The antibody Fv covered a largely helical surface of a helix-turn-helix DNA binding domain protein, where leucine, alanine and aromatic side chains lay among charged residues and neighbouring loops. All structures and effects on binding described here came from computer prediction, not from experiments.

Target sequence: MTTITARPLHVIADEIKRDWAKPYYGAVPYLDAMAALGDIDERYGCDSAESIVLHFLANSGTWRGAVARRIKKELTEILG

Starting design: VH: QVQLVQSGAEVKKPGSSVKVSCKASGYKFRDSFIHWVRQAPGQGLEWMGEIFVELDYTDYNQRFKGRVTITADESTSTAYMELSSLRSEDTAVYYCARALNQNGTYFDIWGQGTLVTVSS VL: DIVMTQTPLSLSVTPGQPASISCRSSQSLVSPIIGDLLHWYLQKPGQSPQLLIYEVSKRASGVPDRFSGSGSGTDFTLKISRVEAEDVGVYYCMQGKQRRRTFGQGTKLEIK

This is the structural model for those sequences.
């Protein structure tokens, strides 16, 4: 039985950048940090990857559409 | 103009449940987190949990996990907090508070509070 | 969980005099992206808490400039340059770094 593991955060970040061509400026630092991360258990400087993802989501309110809904759900599943 | 209006005070018996509502107006409800914070008489503020309305994503303070359920109804712009298996020490004022998706690690708008009294 | 410790827990101030409230966190609140995630609330008697200062030093809408915040890392301070009667209430710091927010115990400010 194969368990599907979460995609690396940098892979997700690349897809976000393709779909959200002009991200809200407040989300950009978190999106850039995600691009440097793999596993949700990693750290970005003094911040956990969990904190980075949560703050991205908190700044993603103007990012909409089918891709946005799917990726936001994927990220919340990663957060647990 | 932006406001959170909560349901009225309740008196409950130990062992029962309470469901407090928090109706939002003046902004796009789905663009927010709704947090719940309680304050026992004469005590400080205690965070209970949150819901990210757009994604129906919840997180709870471990102290309350298993007894608290937070939900939201976008059609009525209303969040709910239900606390089960009530005890006398659950007597408190329960607040809802908003954090916006953009830049929102703080609570910029609070409801008026709902007093829940648990007594025999 | 990040523990937030306020001092003093009670403060009695003559009108027109300054007041200072300290908040200390058990872990650094620094975010290299947007700074330190420390917020202050005021709960006036009989009212809900209201946002006073966010992100250490930024005043919420309508908050007079006699309120100022400072600090970094684990040590933060709220100052009131000239206390007025309307400033009475309980002041709470809150960390926003973790999903699970935690508050300081509160500092009750009274006029003597």
């Amino acid at each position: 039985m194969t368990t599907i593991t979460a995609r690396p955060l940098h892979v997700i970040a690349d897809e976000i950048k393709r779909d959200w061509a002009k991200p809200y400026y407040g989300a950009v630092p978190y999106l850039d940090a995600m691009a440097a991360l793999g596993d949700i258990d990693e750290r970005y400087g003094c911040d956990s990857a969990e904190s980075i993802v949560l703050h991205f989501l908190a700044n993603s309110g103007t990012w909409r559409g089918a891709v946005a809904r799917r990726i936001k759900k994927e990220l919340t599943e990663i957060l647990g | 103009q932006v406001q959170l209006v909560q349901s009225g005070a309740e008196v409950k018996k130990p062992g029962s449940s309470v469901k407090v509502s928090c109706k939002a107006s003046g902004y796009k409800f789905r663009d927010s987190f709704i947090h719940w914070v309680r304050q026992a008489p004469g005590q400080g503020l205690e965070w209970m949990g949150e819901i990210f309305v757009e994604l129906d994503y919840t997180d709870y303070n471990q102290r309350f996990k298993g007894r608290v359920t937070i939900t939201a109804d976008e059609s009525t712009s209303t969040a709910y907090m239900e606390l089960s298996s009530l005890r006398s020490e659950d007597t408190a004022v329960y607040y809802c508070a908003r954090a916006l998706n953009q830049n929102g690690t703080y609570f910029d708008i609070w409801g008026q509070g709902t007093l829940v009294t648990v007594s025999s | 969980d990040i523990v937030m410790t306020q001092t003093p827990l009670s403060l009695s101030v003559t009108p027109g005099q300054p007041a200072s409230i300290s908040c200390r966190s058990s872990q650094s609140l620094v975010s290299p992206i947007i700074g330190d995630l420390l917020h202050w609330y005021l709960q006036k008697p009989g009212q809900s808490p209201q946002l006073l200062i966010y992100e250490v030093s930024k005043r919420a809408s309508g908050v007079p400039d006699r309120f100022s915040g400072s600090g970094s890392g684990t040590d933060f301070t709220l100052k009131i340059s000239r206390v007025e009667a309307e400033d009475v209430g309980v002041y709470y710091c809150m960390q926003g770094k973790q999903r699970r927010r935690t508050f300081g115990q509160g500092t009750k400010l009274e006029i003597k």

Each variant was built on, and compared with, the best design so far, called the template. Binder residues are marked VH or VL, and numbering is sequential along each chain.

## Variant 1: VL 97

VL lysine 97, which hydrogen-bonded to the backbone of target Cys46, was mutated to arginine. The variant was inferior by the score and was dropped. It could not be placed reliably on the target; perhaps the broader guanidinium group fitted this backbone contact less well, despite its equal charge.

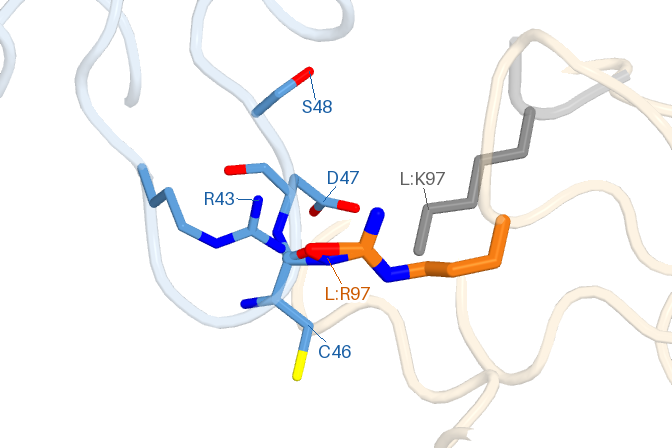
VL lysine 97 (gray) to arginine (orange), with target Arg43, Cys46 and Asp47 in blue. In every panel, a dashed line is a polar contact in that particular model; the text counts only contacts that most of the models share.

## Variant 2: VL 33

The mutation VL isoleucine 33 to arginine replaced a side chain resting on target Pro29 and Tyr30. It was expected to hurt, so the template stayed. No dependable binding mode emerged, plausibly because a charged group is costly to bury against two rings.

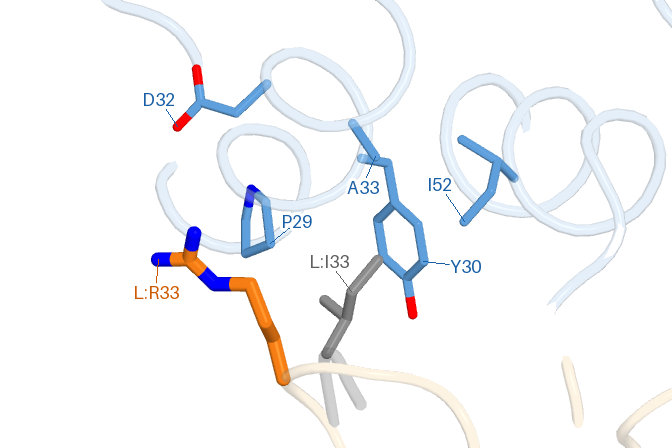
VL isoleucine 33 to arginine, overlaid on the template pose near target Pro29 and Tyr30.

## Variant 3: VH 33, 55 and 101

Three VH mutations came together: phenylalanine 33 to tyrosine, leucine 55 to phenylalanine and asparagine 101 to aspartate. On the target, the first had touched Leu54 and Ala58, the second Lys72 and the third Ala58. By the score, the combination was inferior and was not kept. Its placement was uncertain; added polarity near target Ala58 may have contributed, but no mutation was tested alone.

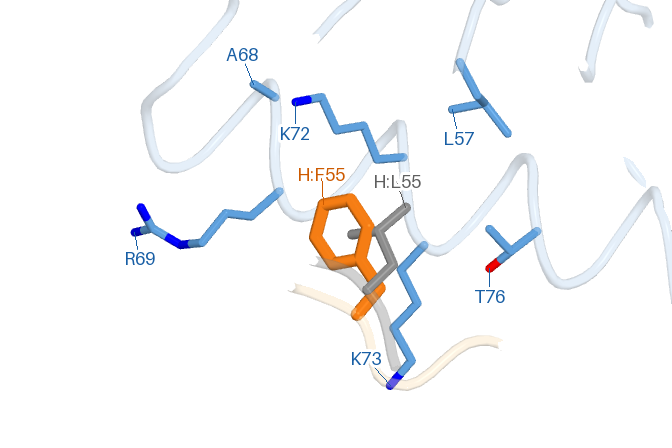
VH leucine 55 to phenylalanine, overlaid on the template pose near target Leu57, Lys72 and Thr76.

## Variant 4: VH 54, VL 33 and 37

This variant combined VH glutamate 54 to aspartate, VL isoleucine 33 to phenylalanine and VL leucine 37 to alanine. The glutamate had formed a salt bridge with target Lys72, the isoleucine had covered target Pro29 and Tyr30, and the leucine had grazed target His55. The set was expected to help and became the template.

The binder shifted, and VL Phe33 reached target Ala33, Tyr44, Asp47 and Ile52 as well as Pro29 and Tyr30. VH Asp54 lost the salt bridge and only brushed target Gly61, while VL Ala37 made no consistent contact. The ring's fuller coverage of a mostly nonpolar patch was a plausible cause, though it was not isolated.

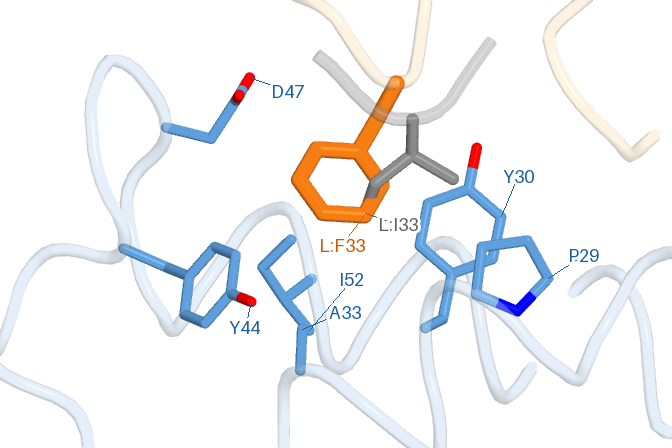
VL isoleucine 33 to phenylalanine, with target Pro29, Tyr30, Tyr44 and Ile52.

## Variant 5: VH 52 and 101, VL 33 and 99

VH phenylalanine 52 to tyrosine and VH asparagine 101 to valine accompanied VL phenylalanine 33 to leucine and VL arginine 99 to histidine. VH Phe52 had lain against target Leu57 and Ala58, and VH Asn101 had hydrogen-bonded to the latter's backbone. VL Phe33 had covered the patch around target Tyr30, and VL Arg99 had paired with target Glu50.

Far inferior by the score, the variant was discarded. Its pose was unresolved, but losing an aromatic ring, a hydrogen bond or a salt bridge could each have mattered.

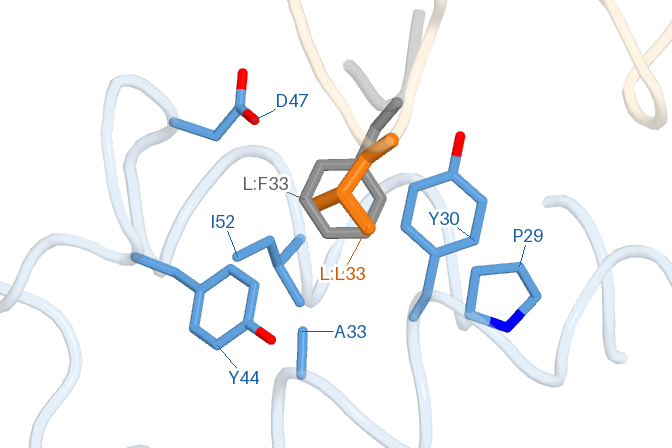
VL phenylalanine 33 to leucine, with target Pro29, Tyr30, Tyr44 and Ile52.

## Variant 6: VH 57

VH tyrosine 57, in CDR-H2 against target Leu54, Thr76 and Leu79, was mutated to leucine. This was expected to help greatly and was carried forward. The leucine kept only target Thr76, and VH Asp59 came close to the like-charged target Glu50, so the contacts did not explain the gain. A smaller aliphatic side chain may simply have sat more easily against the helix.

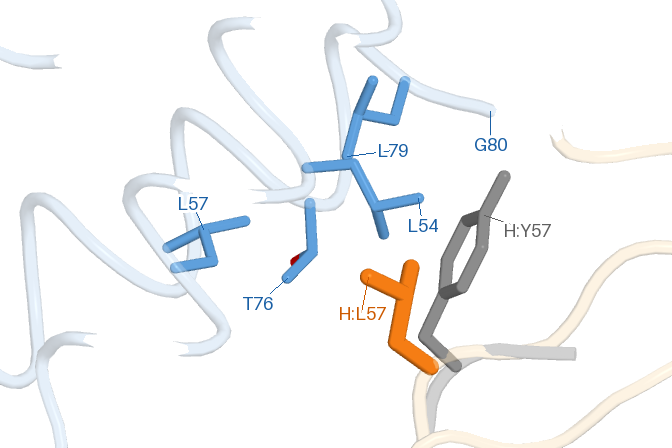
VH tyrosine 57 to leucine, with target Leu54, Thr76 and Leu79.

## Variant 7: VH 102, VL 30 and 31

The mutations were VH glutamine 102 to tyrosine, VL valine 30 to leucine and VL serine 31 to histidine. The glutamine and serine had hydrogen-bonded to target Tyr24 and Asp47, respectively, and the valine had skimmed target Cys46. They were expected to hurt badly and were rejected. No reliable complex was predicted, possibly because bulky rings disrupted those hydrogen bonds.

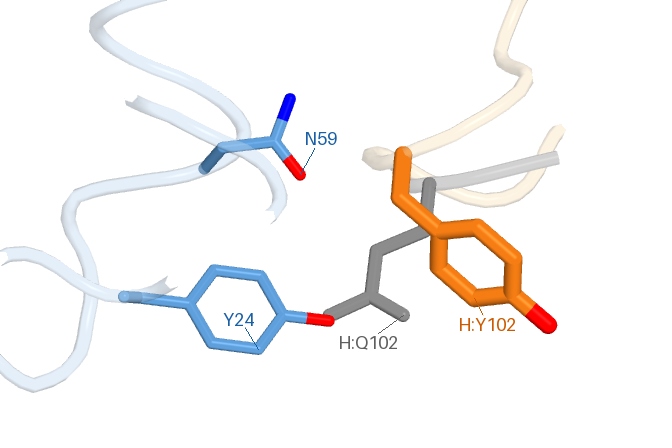
VH glutamine 102 to tyrosine, with target Tyr24 and Asn59.

## Variant 8: VH 52 and 101

VH phenylalanine 52 to threonine and VH asparagine 101 to tryptophan altered two residues that met target Ala58. The template stayed, since the pair was far inferior by the score. The new contacts were uncertain, but threonine may have left a gap, or tryptophan crowded the helix.

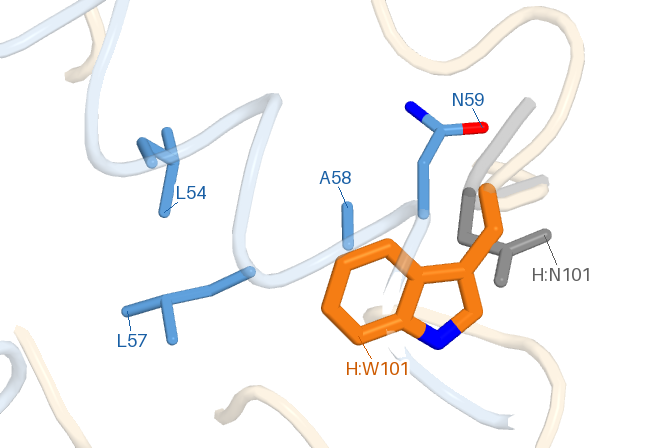
VH asparagine 101 to tryptophan, overlaid on the template pose near target Ala58 and Asn59.

## Variant 9: VH 52 and 102, VL 99

VH phenylalanine 52 to aspartate joined VH glutamine 102 to tyrosine and VL arginine 99 to lysine. On the target, the first had contacted Ala58, the second Tyr24, and the third Glu50 and Leu54. These mutations were expected to hurt severely and were set aside. The binder found no clear placement; putting a charge against nonpolar surface was one possible cause.

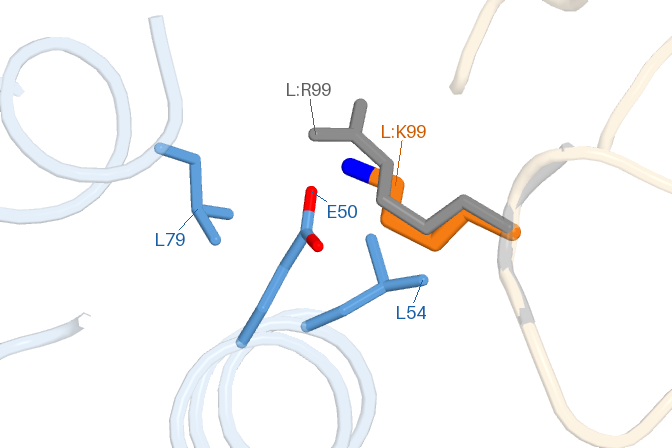
VL arginine 99 to lysine, overlaid on the template pose near target Glu50 and Leu54.

## Variant 10: VH 52, 57 and 102, VL 34

VH phenylalanine 52 to tyrosine, VH leucine 57 to histidine, VH glutamine 102 to threonine and VL isoleucine 34 to asparagine replaced residues touching target Ala58, Thr76, Tyr24 and His55, respectively. The result, much inferior by the score, was not retained. Its geometry was unreliable, though making three hydrophobic contacts more polar may have been costly.

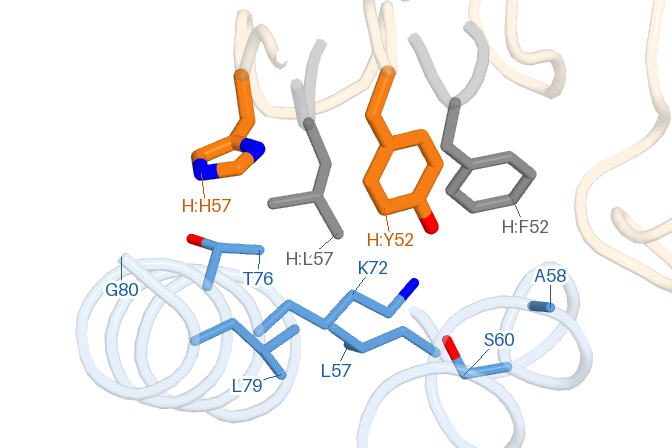
VH leucine 57 to histidine and VH phenylalanine 52 to tyrosine, with target Leu57, Ala58 and Thr76.

## Variant 11: VL 37

VL alanine 37, which had no lasting target contact, was returned to leucine. The reversal was expected to hurt greatly, and alanine remained. No trustworthy pose was obtained, and the contacts offered no explanation.

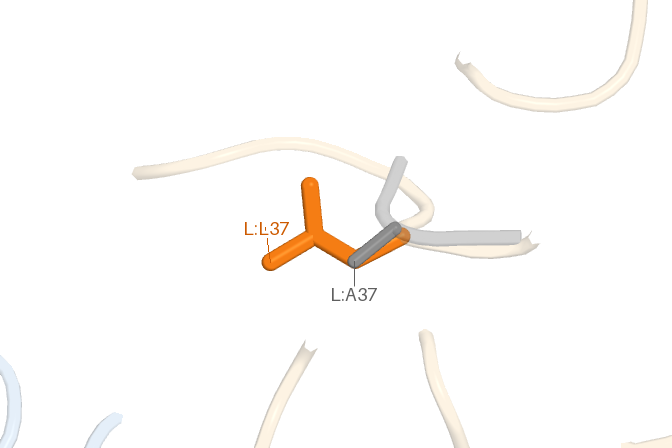
VL alanine 37 to leucine, overlaid on the template pose, with no target residue close enough to draw.

## Variant 12: VH 33, VL 31

VH phenylalanine 33 to histidine was paired with VL serine 31 to alanine. The ring had rested on target Leu54 and Ala58, and the serine had hydrogen-bonded to target Asp47. By the score this variant was far inferior, leaving the template unchanged. Its docking was ambiguous; a more polar ring, the missing hydroxyl or both could have been responsible.

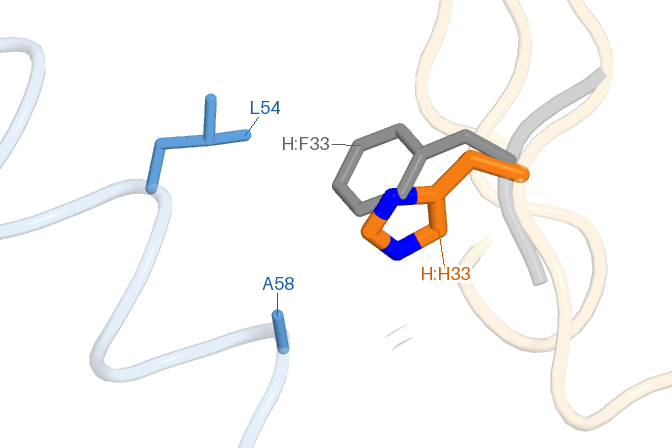
VH phenylalanine 33 to histidine, overlaid on the template pose near target Leu54 and Ala58.

## Variant 13: VH 54

VH aspartate 54, in glancing contact with target Gly61, went back to glutamate. Superior by the score, this became the template. The salt bridge to target Lys72 returned, probably because the extra methylene supplied the reach. VH Phe52 also regained target Leu57, while VH Asn101 lost its hydrogen bond to target Ala58.

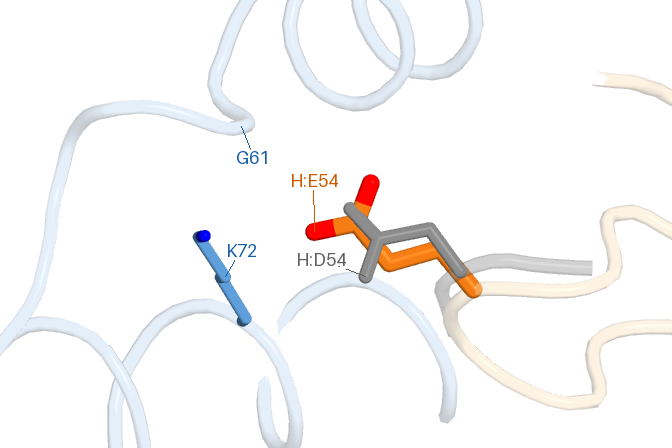
VH aspartate 54 to glutamate, with target Gly61 and Lys72.

## Variant 14: VH 104, VL 30

VH glycine 104 to proline came with VL valine 30 to phenylalanine. The glycine had lacked a stable contact, and the valine had just reached target Cys46. Together they were expected to help, and both were kept. The proline lay against target His55, while the phenylalanine still only grazed target Cys46. VH Gln102 and VL Ile34 lost their packing against target Tyr24 and His55, respectively. Proline's new contact or a stiffer CDR-H3 may have contributed, but the two mutations were not separated.

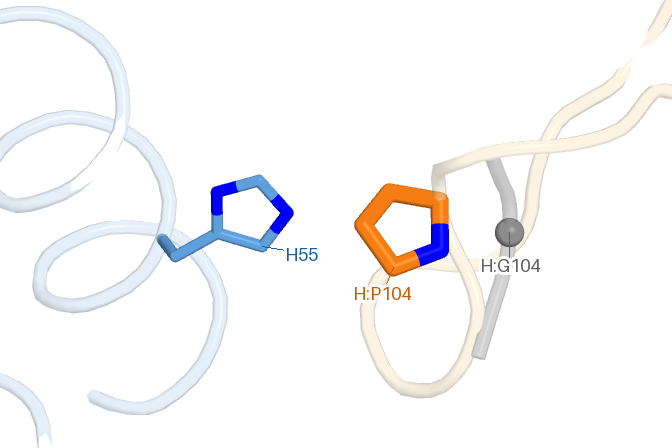
VH glycine 104 to proline, with target His55.

## Variant 15: VH 29 and 104, VL 32 and 37

VH phenylalanine 29 to leucine and VH proline 104 to asparagine were combined with VL proline 32 to isoleucine and VL alanine 37 to leucine. VH Pro104 had leaned on target His55 and VL Pro32 had brushed target Cys46 and Asp47; the others had no regular contact. The variant was superior by the score and was adopted.

VH Asn104 hydrogen-bonded to target His55. VL Ile32 met target Tyr44 and made a backbone hydrogen bond with target Asp47, VL Phe30 settled onto target Cys46, and VH Asp59 no longer sat near target Glu50. Any of these could have contributed. Neither new leucine engaged the target steadily, and the cost of VL Leu37 in variant 11 apparently depended on context or was outweighed here.

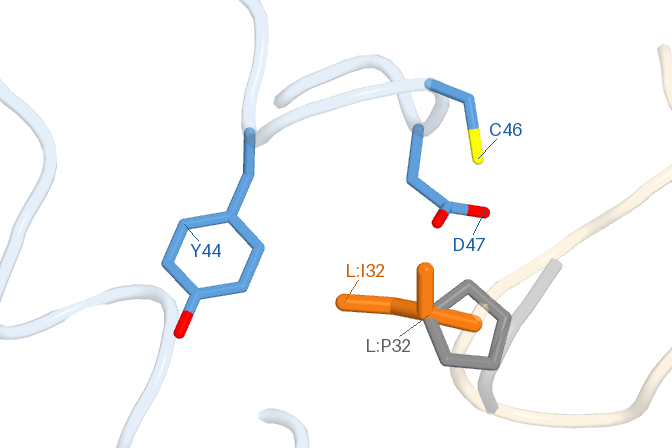
VL proline 32 to isoleucine, with target Tyr44, Cys46 and Asp47.

## What the predictions favored

Variant 15 was the best design, far superior to the start by the score, with a confidently predicted interface.

Final design: VH: QVQLVQSGAEVKKPGSSVKVSCKASGYKLRDSFIHWVRQAPGQGLEWMGEIFVELDLTDYNQRFKGRVTITADESTSTAYMELSSLRSEDTAVYYCARALNQNNTYFDIWGQGTLVTVSS VL: DIVMTQTPLSLSVTPGQPASISCRSSQSLFSIFIGDLLHWYLQKPGQSPQLLIYEVSKRASGVPDRFSGSGSGTDFTLKISRVEAEDVGVYYCMQGKQRRRTFGQGTKLEIK

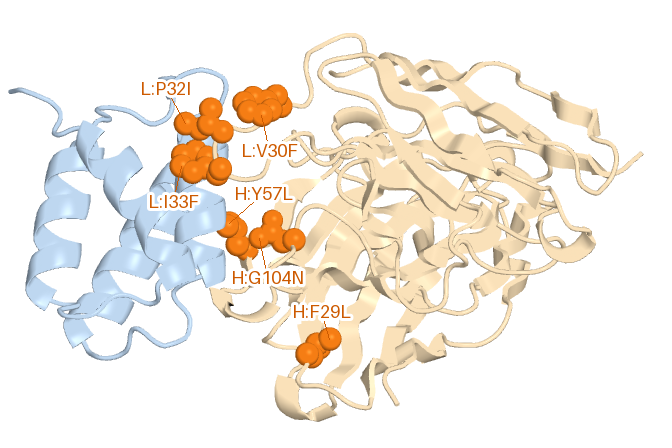
The final complex, with the target pale blue, the binder pale orange and side chains that differ from the start as orange spheres.

The predictions favored hydrophobic cover for the helices: phenylalanines at VH 33 and 52 around target Ala58, leucines at VH 55 and 57 around target Thr76, and phenylalanine at VL 33 by target Pro29, Tyr30 and Tyr44. Preferred polar partners were VH Glu54 for target Lys72, VL Arg99 for target Glu50, VL Ser31 for target Asp47, VH Asn104 for target His55 and VL Lys97 for the backbone of target Cys46.

Single mutations argued against arginine at VL 33 or 97, tyrosine at VH 57 and the shorter aspartate at VH 54. More polar residues at VH 33 or 52, and replacements of VH Asn101, VH Gln102, VL Ser31 or VL Arg99, also looked best avoided, although these were tested only in combination.